# Design review of a minibinder against a QueD-like protein

The target was a QueD-like queosine biosynthesis protein. Its modelled binding site combined a largely hydrophobic patch, formed by a helix and a nearby tryptophan, with a more polar surface of strands and loops rich in histidine and glycine.

Target sequence: MSELVFLTVKHHFSAGHRIPGLAGAGGKCATPHGHTFGVEWTFQVSSLDASEFEFAEAKKLLRGWVDEHLDHGFLVAPDDLLVRNTFADNGWKYFEVPPVPSTEAIGALLLRVANGFEAITAPCTQVLITEGPHNEARVVARR

Starting binder, 86 residues: SAFDEAKALFEEIKDRVSPDFKEIIEIFIQFLEELMGDFEDQMEYRKTSPDKEPVQMIIDFFLDFHNDFSPVLLGFVQRQKAKVDQ

Modelled complex:
């Protein structure tokens, strides 16, 4: 029996985000704040010889997408209209993360991004995303 | 710093701007203050980290982000001041 093989691509980015409508004692999440996010994409390969997975190409695609769309921008809920419209009207960098830009929703987005690249033929089975030094979310693909 | 200048200028005009502008600037000020808090947390973690280089790279990234965004904020507030001063 061959071993199961899981390969990891890592990255990080910094972005602002807020989750609108959260009030009361939990108001810190509704307050806009910035973090460095750590990202680990985990891919399952079928343990065939050699080149089922090319790290250089996967890094280029995944890190490039994050750098282009998320890094140094603001992550917004699609219906957080004050922030979204202000950024759009001024040409400032933002990205909509449905339903709200929680750590787990960002992880789910990044899982979908990895599985959307045709050039990456191995399935992405998990994203681990960390929010600063204290919080993390693990998003696992359903079978 | 551009961030300190932006805050001072906002304090000068905050009672003359629309409530929506005031709210959005307060959002950005809070964002940059939280980013500096994240930086301070990383600096504290660095004191006990067995390998300081990976932590320092994260710290440098926080500083670059703050330095990039602070001038954007200042420019936004300066443009609003010009409008309300007419």
């Amino acid at each position: 029996m061959s071993e199961l093989v899981f390969l990891t691509v890592k990255h990080h980015f910094s972005a602002g985000h807020r989750i609108p409508g959260l009030a009361g004692a939990g108001g810190k999440c509704a307050t806009p704040h910035g973090h460095t996010f750590g990202v680990e994409w985990t891919f399952q390969v079928s343990s065939l010889d050699a080149s089922e997975f090319e790290f250089a190409e996967a890094k280029k695609l995944l890190r490039g997408w994050v750098d282009e769309h998320l890094d140094h921008g603001f992550l917004v809920a699609p219906d957080d209209l004050l922030v979204r419209n202000t950024f759009a009207d001024n040409g400032w960098k933002y990205f909509e993360v449905p339903p709200v830009p929680s750590t787990e929703a960002i992880g789910a987005l990044l899982l979908r991004v990895a599985n959307g690249f045709e050039a990456i033929t191995a399935p992405c089975t998990q994203v681990l995303i960390t929010e600063g030094p204290h919080n993390e979310a693990r998003v696992v693909a359903r079978r | 710093s551009a961030f300190d200048e932006a805050k001072a200028l906002f304090e000068e005009i905050k009672d003359r701007v629309s409530p929506d502008f005031k709210e959005i600037i307060e959002i950005f000020i809070q964002f940059l203050e939280e980013l500096m808090g994240d930086f301070e947390d990383q600096m504290e973690y660095r004191k006990t980290s067995p390998d300081k280089e990976p932590v320092q790279m994260i710290i440098d990234f926080f500083l670059d982000f703050h330095n990039d965004f602070s001038p954007v904020l200042l420019g936004f507030v300066q443009r609003q001041k010009a409008k309300v001063d007419q």

The binder faced this site with its second and third helices. The target's hydrophobic patch included Leu82, Val83, Phe87 and Trp92, and its polar surface included Ser14, His33 through Thr36, Asp71 and His72. All structures and outcomes here were computed rather than measured, so every effect on binding should be read as a prediction.

1. The first step combined Ile27Arg, Leu35Lys and Phe76Trp. On the binder's second helix, Ile27 lay against target Arg18 and Pro32 while Leu35 had no steady partner; on the third, Phe76 rested on target Trp92. The variant was far inferior to the start by the score and was dropped. It could not be placed reliably on the target. Two new charges at hydrophobic positions or the bulkier ring could have been responsible.

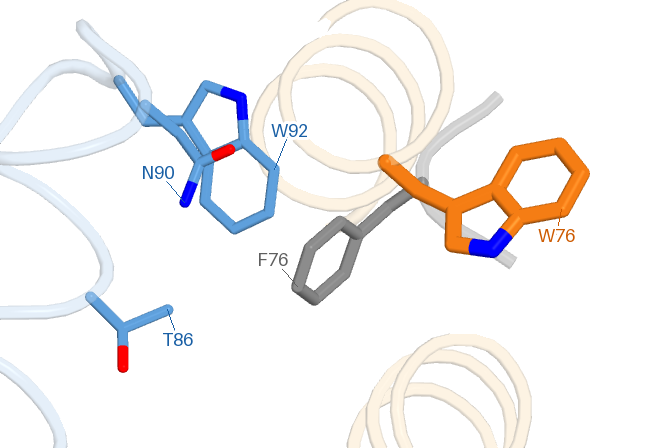
Phe76Trp overlaid on the earlier pose, with the old side chain gray, the new one orange, and target Thr86, Asn90 and Trp92 blue. Each close-up shows one of several predicted models, with close polar atoms joined by dashes; the discussion ignores those that don't recur across predictions.

2. Ile24Met and Asp38Ser altered the second helix, where Ile24 touched target Leu82, Val83 and Thr86, and Asp38 hydrogen-bonded to target His35. The pair was expected to reduce affinity and was not kept. No dependable binding geometry emerged, although a more flexible chain at 24 and a shorter one at 38 may have loosened both contacts.

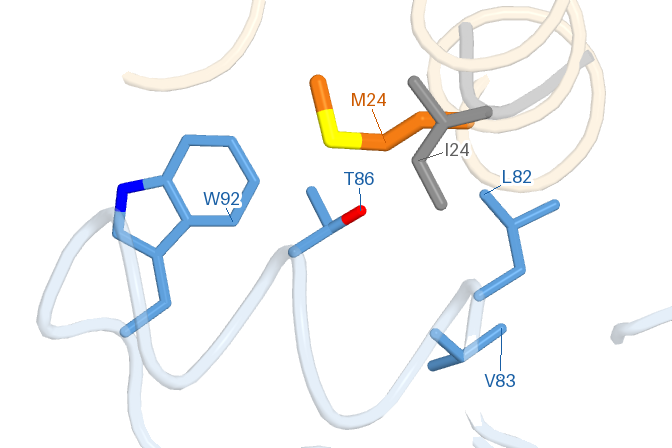
Ile24Met overlaid on the earlier pose, beside target Leu82, Val83, Thr86 and Trp92.

3. Gln42Phe replaced a second-helix residue with no consistent target contact, and Phe76Ile replaced the ring lying on target Trp92. By the score this variant was inferior, so the start was retained. Its placement was uncertain, leaving no contacts to explain the loss.

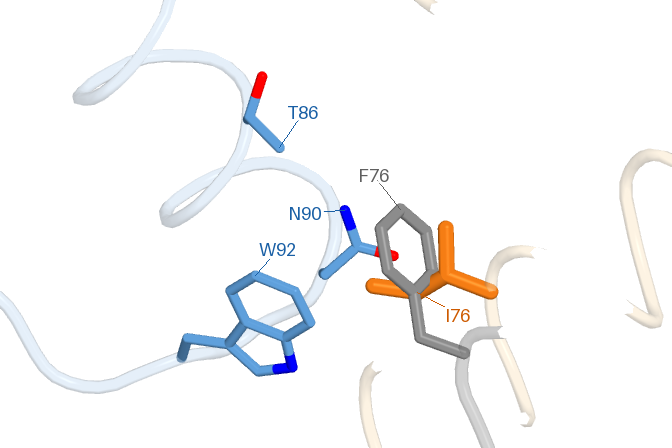
Phe76Ile with target Thr86, Asn90 and Trp92.

4. Next came Glu23Val, Asp38Ala and Asp64Glu. Binder Glu23 leaned on target Leu82, Asp38 bonded to target His35, and third-helix Asp64 only grazed target His72. A large reduction in affinity was predicted, and the changes were discarded. The model settled on no convincing complex. Alanine cannot make aspartate's side-chain hydrogen bond, but its share of the loss was not isolated.

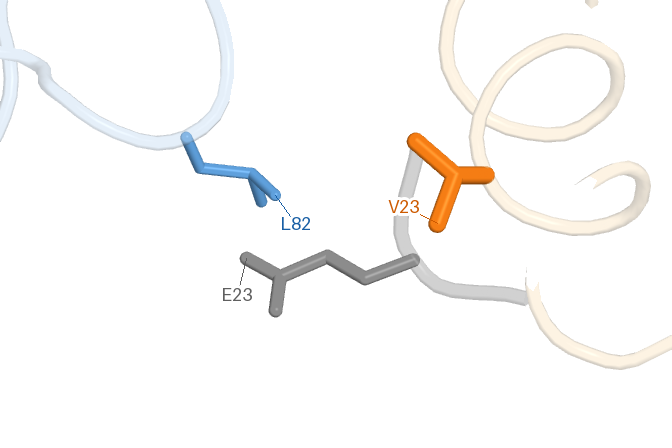
Glu23Val overlaid on the earlier pose, next to target Leu82.

5. Phe31Ser was tried alone, replacing a ring midway along the second helix that sat against target Ala15, Gly16, Gly34 and Phe74. The result was inferior by the score and was set aside. No trustworthy pose was obtained. Small target residues leave room for a broad ring to approach the backbone, and serine probably left that space unfilled.

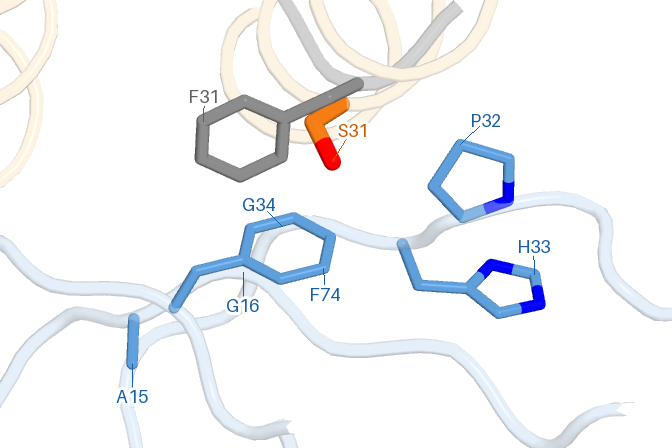
Phe31Ser among target Ala15, Gly16, Gly34 and Phe74.

6. Phe31Leu, Asp38Ser and Phe76Leu changed that same ring along with the binder's partners for target His35 and Trp92. Affinity was expected to fall, and the start remained the best design so far. The binding geometry was again unresolved. Leucine may have been a poor substitute for a flat ring at 31, though either other change could have contributed.

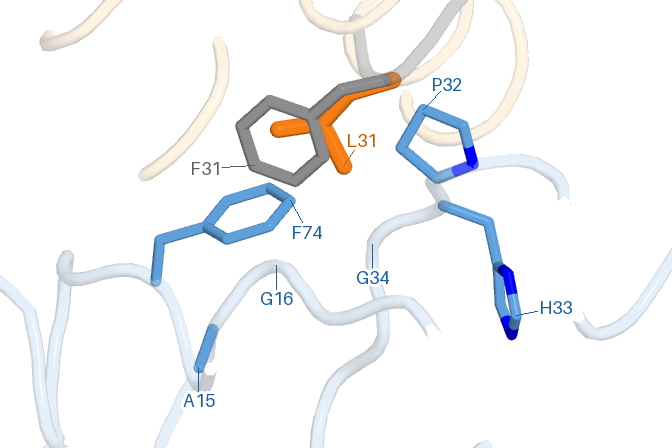
Phe31Leu overlaid on the earlier pose, with target Ala15, Gly16, Gly34 and Phe74.

7. Phe61Asn replaced a third-helix ring that lay against target Phe13, Ser14, Asp71 and His72. This variant was far superior by the score and became the best design so far. Asn61 hydrogen-bonded to target Ser14, Asp71 and His72, with a backbone bond to His72 as well, and binder Ile58 gained contact with target His12. The small amide, both a donor and an acceptor, probably satisfied polar groups that phenylalanine had merely covered.

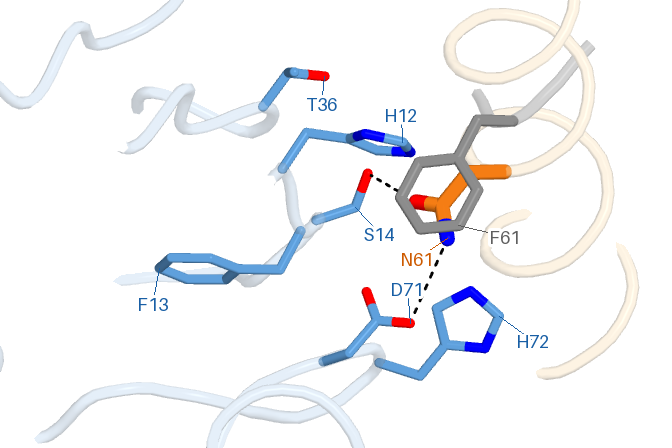
Phe61Asn with target His12, Phe13, Ser14, Asp71 and His72.

8. Phe65Tyr, Asp68Glu and Val72Lys all fell on the third helix. Phe65 contacted target Ser14, Ala15, His72 and Gly73, Asp68 brushed target His72, and Val72 touched target Trp92. Together the changes were expected to enhance affinity, and all were carried forward. Tyr65 kept the ring's packing and added hydrogen bonds involving target His72 and the Gly73 backbone, while Glu68 and Lys72 made much the same contacts as their predecessors. Binder Asn61 traded its bonds with target His72 for one to the Ser14 backbone. The tyrosine hydroxyl was a plausible contributor, but it was not tested alone.

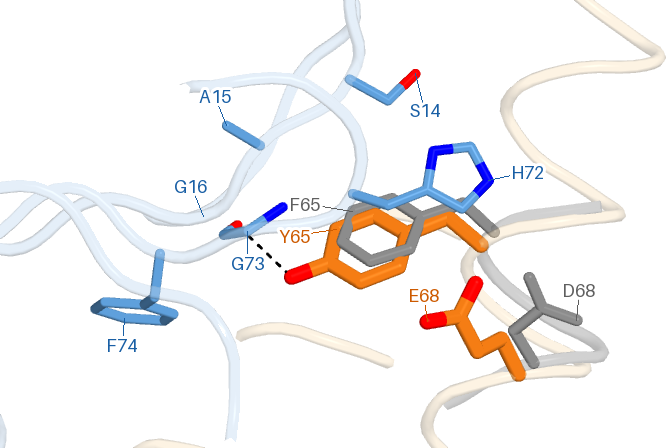
Phe65Tyr and Asp68Glu near target Ser14, Ala15, His72 and Gly73.

9. Glu34Lys reversed the charge of a second-helix residue resting on target His33. The score was essentially unchanged, and the change was not adopted. Lys34 touched target His33 and Gly34. The tolerance of either sign suggested that charge mattered little here.

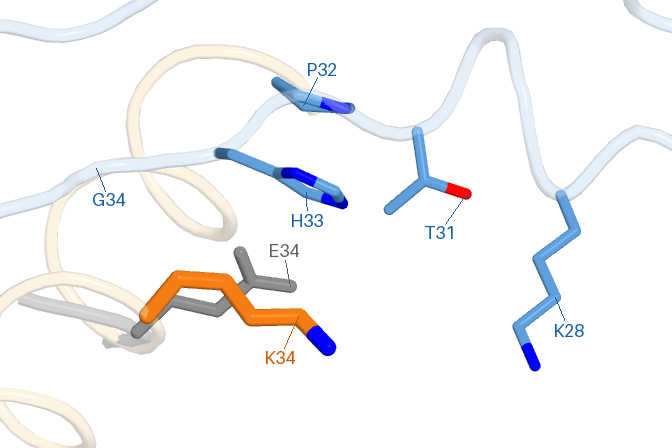
Glu34Lys beside target Pro32, His33 and Gly34.

10. Gln42Tyr was paired with Arg79Val. Binder Gln42 skimmed target Gly132 and Pro133, and third-helix Arg79 hydrogen-bonded to target Asn90. Predicted affinity stayed about level, so neither was kept. Tyr42 settled against both loop residues and bonded to the target's Gly132 backbone, whereas Val79 had no steady partner. A gain and a loss may have cancelled, or both may have been small.

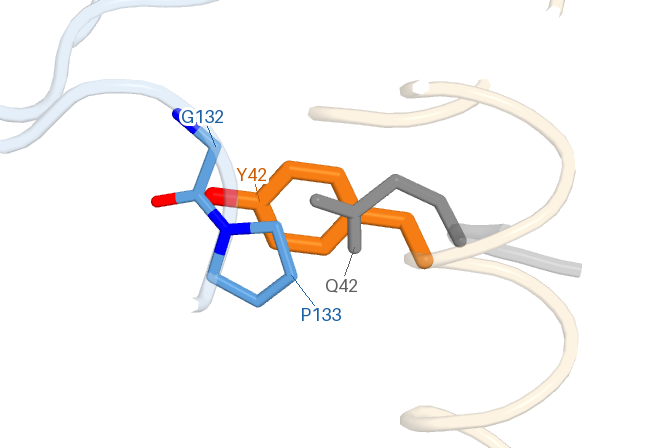
Gln42Tyr with target Gly132 and Pro133.

11. Glu34Ser shortened the side chain on target His33, and Pro54Glu replaced a third-helix proline that made no lasting target contact. The variant was superior by the score and became the best design so far. Ser34 still touched target His33 and added a hydrogen bond to the Gly34 backbone, while Glu54 reached target His12. Binder Asp38 and Asp41 gained contacts with target Gly132 and Pro133, respectively. A short hydroxyl side chain may have suited the nearby backbone, and removing proline may have helped the helix; the two effects were not separated.

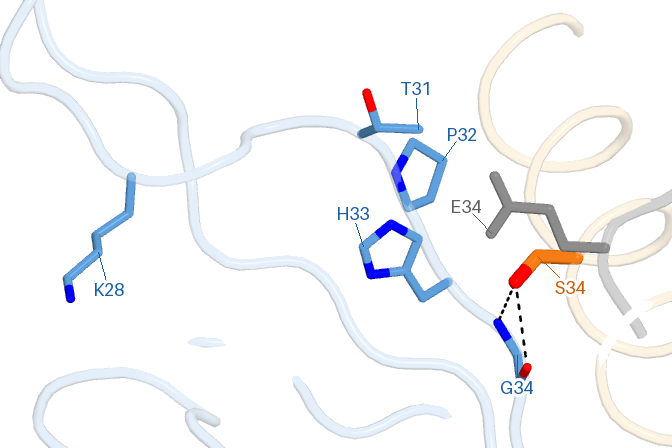
Glu34Ser beside target Pro32, His33 and Gly34.

12. Glu54Arg and Asp64Arg reversed two charges on the third helix, where Glu54 lay against target His12 and Asp64 scarcely reached target His72. The score showed no clear difference, and the acidic residues stayed. Arg54 contacted target Lys10 and bonded to the backbones of target His11 and Val39, while Arg64 remained peripheral. The new bonds brought no evident net benefit, perhaps because ordering a long side chain carries its own cost.

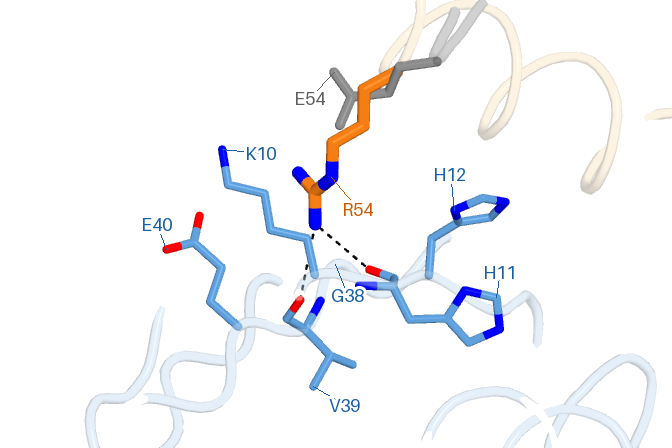
Glu54Arg with target Lys10, His11, His12 and Val39.

13. Asp38Leu and Asn61Gln were made together. Binder Asp38 hydrogen-bonded to target His35 and the backbones of Thr36 and Gly132, and binder Asn61 bonded to target Ser14, Asp71 and His72. The combination was expected to reduce affinity and was rejected. Leu38 touched only target Gly34, and Gln61 bonded to target His12 in place of its former partners. Leucine has no polar side-chain group, and glutamine's extra carbon probably displaced the amide, so either change could have caused the loss.

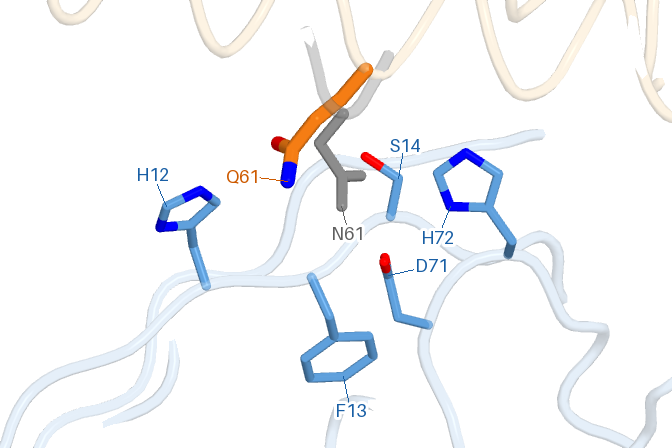
Asn61Gln with target His12, Ser14, Asp71 and His72.

14. Asp38Asn neutralized the aspartate bonded to target His35, Thr36 and Gly132, while Glu68Lys replaced a glutamate that by then bonded to target His72. This variant was comparable by the score and was not taken forward. Both new side chains made only glancing contact, but binder Asp64 and Tyr65 gained hydrogen bonds with target His72. These may have compensated, or the lost bonds may have been worth less than they appeared.

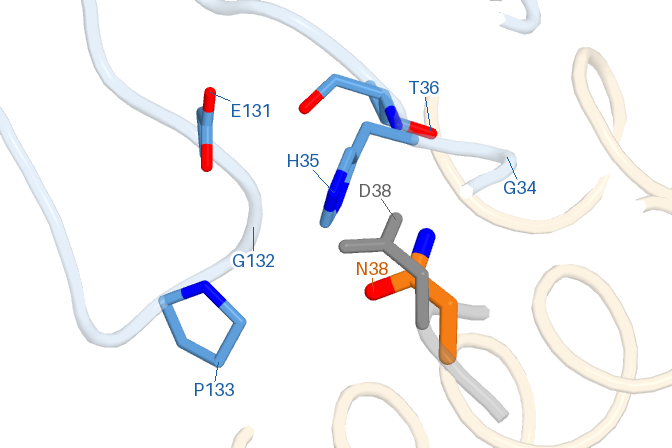
Asp38Asn near target Gly34, His35, Thr36 and Gly132.

15. This step joined Gln30Met, Gln42His and Phe69Tyr. Gln30 touched target Pro32; Gln42 bonded to the target's Thr36 backbone and lay against its Gly132 and Pro133; third-helix Phe69 sat on target Phe87 and Trp92. The score placed the variant as inferior, and it was dropped. Met30 kept its contact, His42 lost the backbone bond, and Tyr69 left the aromatic patch to bond with the backbone of target His72. Binder Ile27 and Phe28 also lost contacts with the target helix. Weaker hydrophobic packing was a likely cause, though no single change could be blamed.

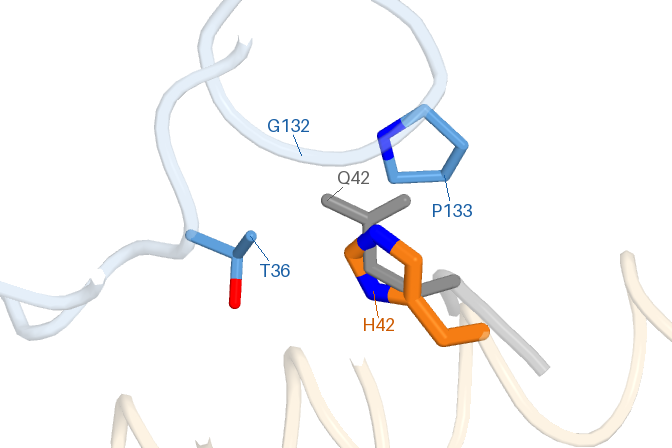
Gln42His with target Thr36, Gly132 and Pro133.

16. Phe28Leu and Phe62Gly removed two rings. Second-helix Phe28 contacted target Thr86, Phe87 and Trp92, whereas third-helix Phe62 only grazed target Ser14. The pair was expected to enhance affinity and gave the new best design so far. Leu28 retained contact with target Phe87 and Trp92, and the Gly62 backbone hydrogen-bonded to target Ser14. Binder Asn61 gained contact with target His12 as Glu54 lost it. Less bulk may have let the helices seat more closely, outweighing glycine's usual cost to a helix.

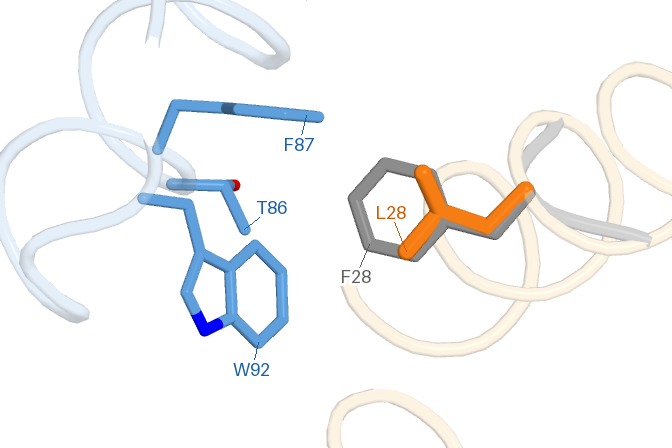
Phe28Leu with target Thr86, Phe87 and Trp92.

17. Gln42Tyr was combined with Phe76Leu. Gln42 still engaged target Thr36, Gly132 and Pro133, and Phe76 touched target Thr86, Asn90 and Trp92. Expected affinity hardly moved, and neither change was kept. Tyr42 preserved the existing contacts and added a bond to the target's Gly132 backbone. Leu76 kept only target Trp92, with which binder Leu28 lost contact. Thinner packing may have offset the added bonding.

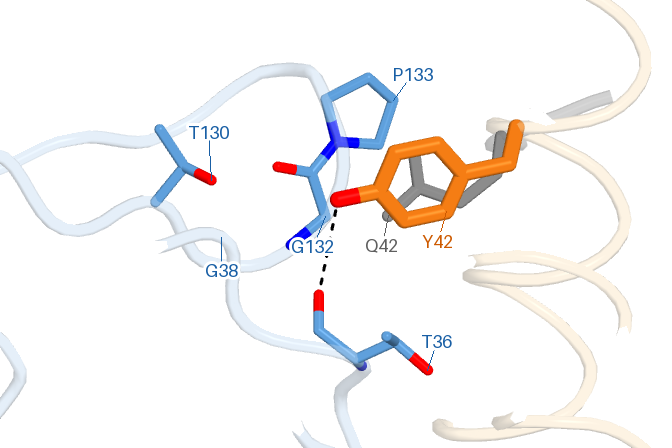
Gln42Tyr near target Thr36, Gly132 and Pro133.

The best design overall came from step 16 and carried Phe28Leu, Glu34Ser, Pro54Glu, Phe61Asn, Phe62Gly, Phe65Tyr, Asp68Glu and Val72Lys. It was far superior to the start by the score, and its interface was predicted with confidence.

Final sequence: SAFDEAKALFEEIKDRVSPDFKEIIEILIQFLESLMGDFEDQMEYRKTSPDKEEVQMIIDNGLDYHNEFSPKLLGFVQRQKAKVDQ

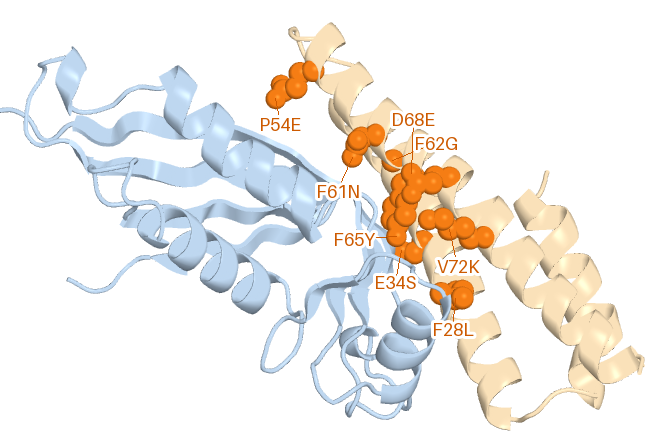
The final complex, with the target pale blue, the binder pale orange and the side chains that differ from the start as orange spheres.

The predictions favored a binder that matched each half of the site with its own chemistry. On the polar side, the clearest preference was asparagine at binder position 61, bonding to target Ser14 and Asp71. Tyrosine at 65, serine at 34 and glycine at 62 added hydrogen bonds involving backbone atoms, although each arrived with other changes. Binder Asp38 and Gln42 engaged target His35 and Thr36, with asparagine at 38 and tyrosine at 42 tolerated in combinations.

For packing, the predictions favored phenylalanine at binder position 31, over target Gly16, Gly34 and Phe74, and hydrophobic side chains at binder positions 24, 27, 28, 69 and 76, over the target helix and Trp92. They argued against a bulky hydrophobic ring at 61 and a small polar residue at 31. Evidence from combined changes also counselled caution with charges at 27 and 35, nonpolar residues or serine at 38, glutamine at 61 and tyrosine at 69. Variants with charge reversals at binder positions 34, 54, 64 and 68 offered no predicted gain.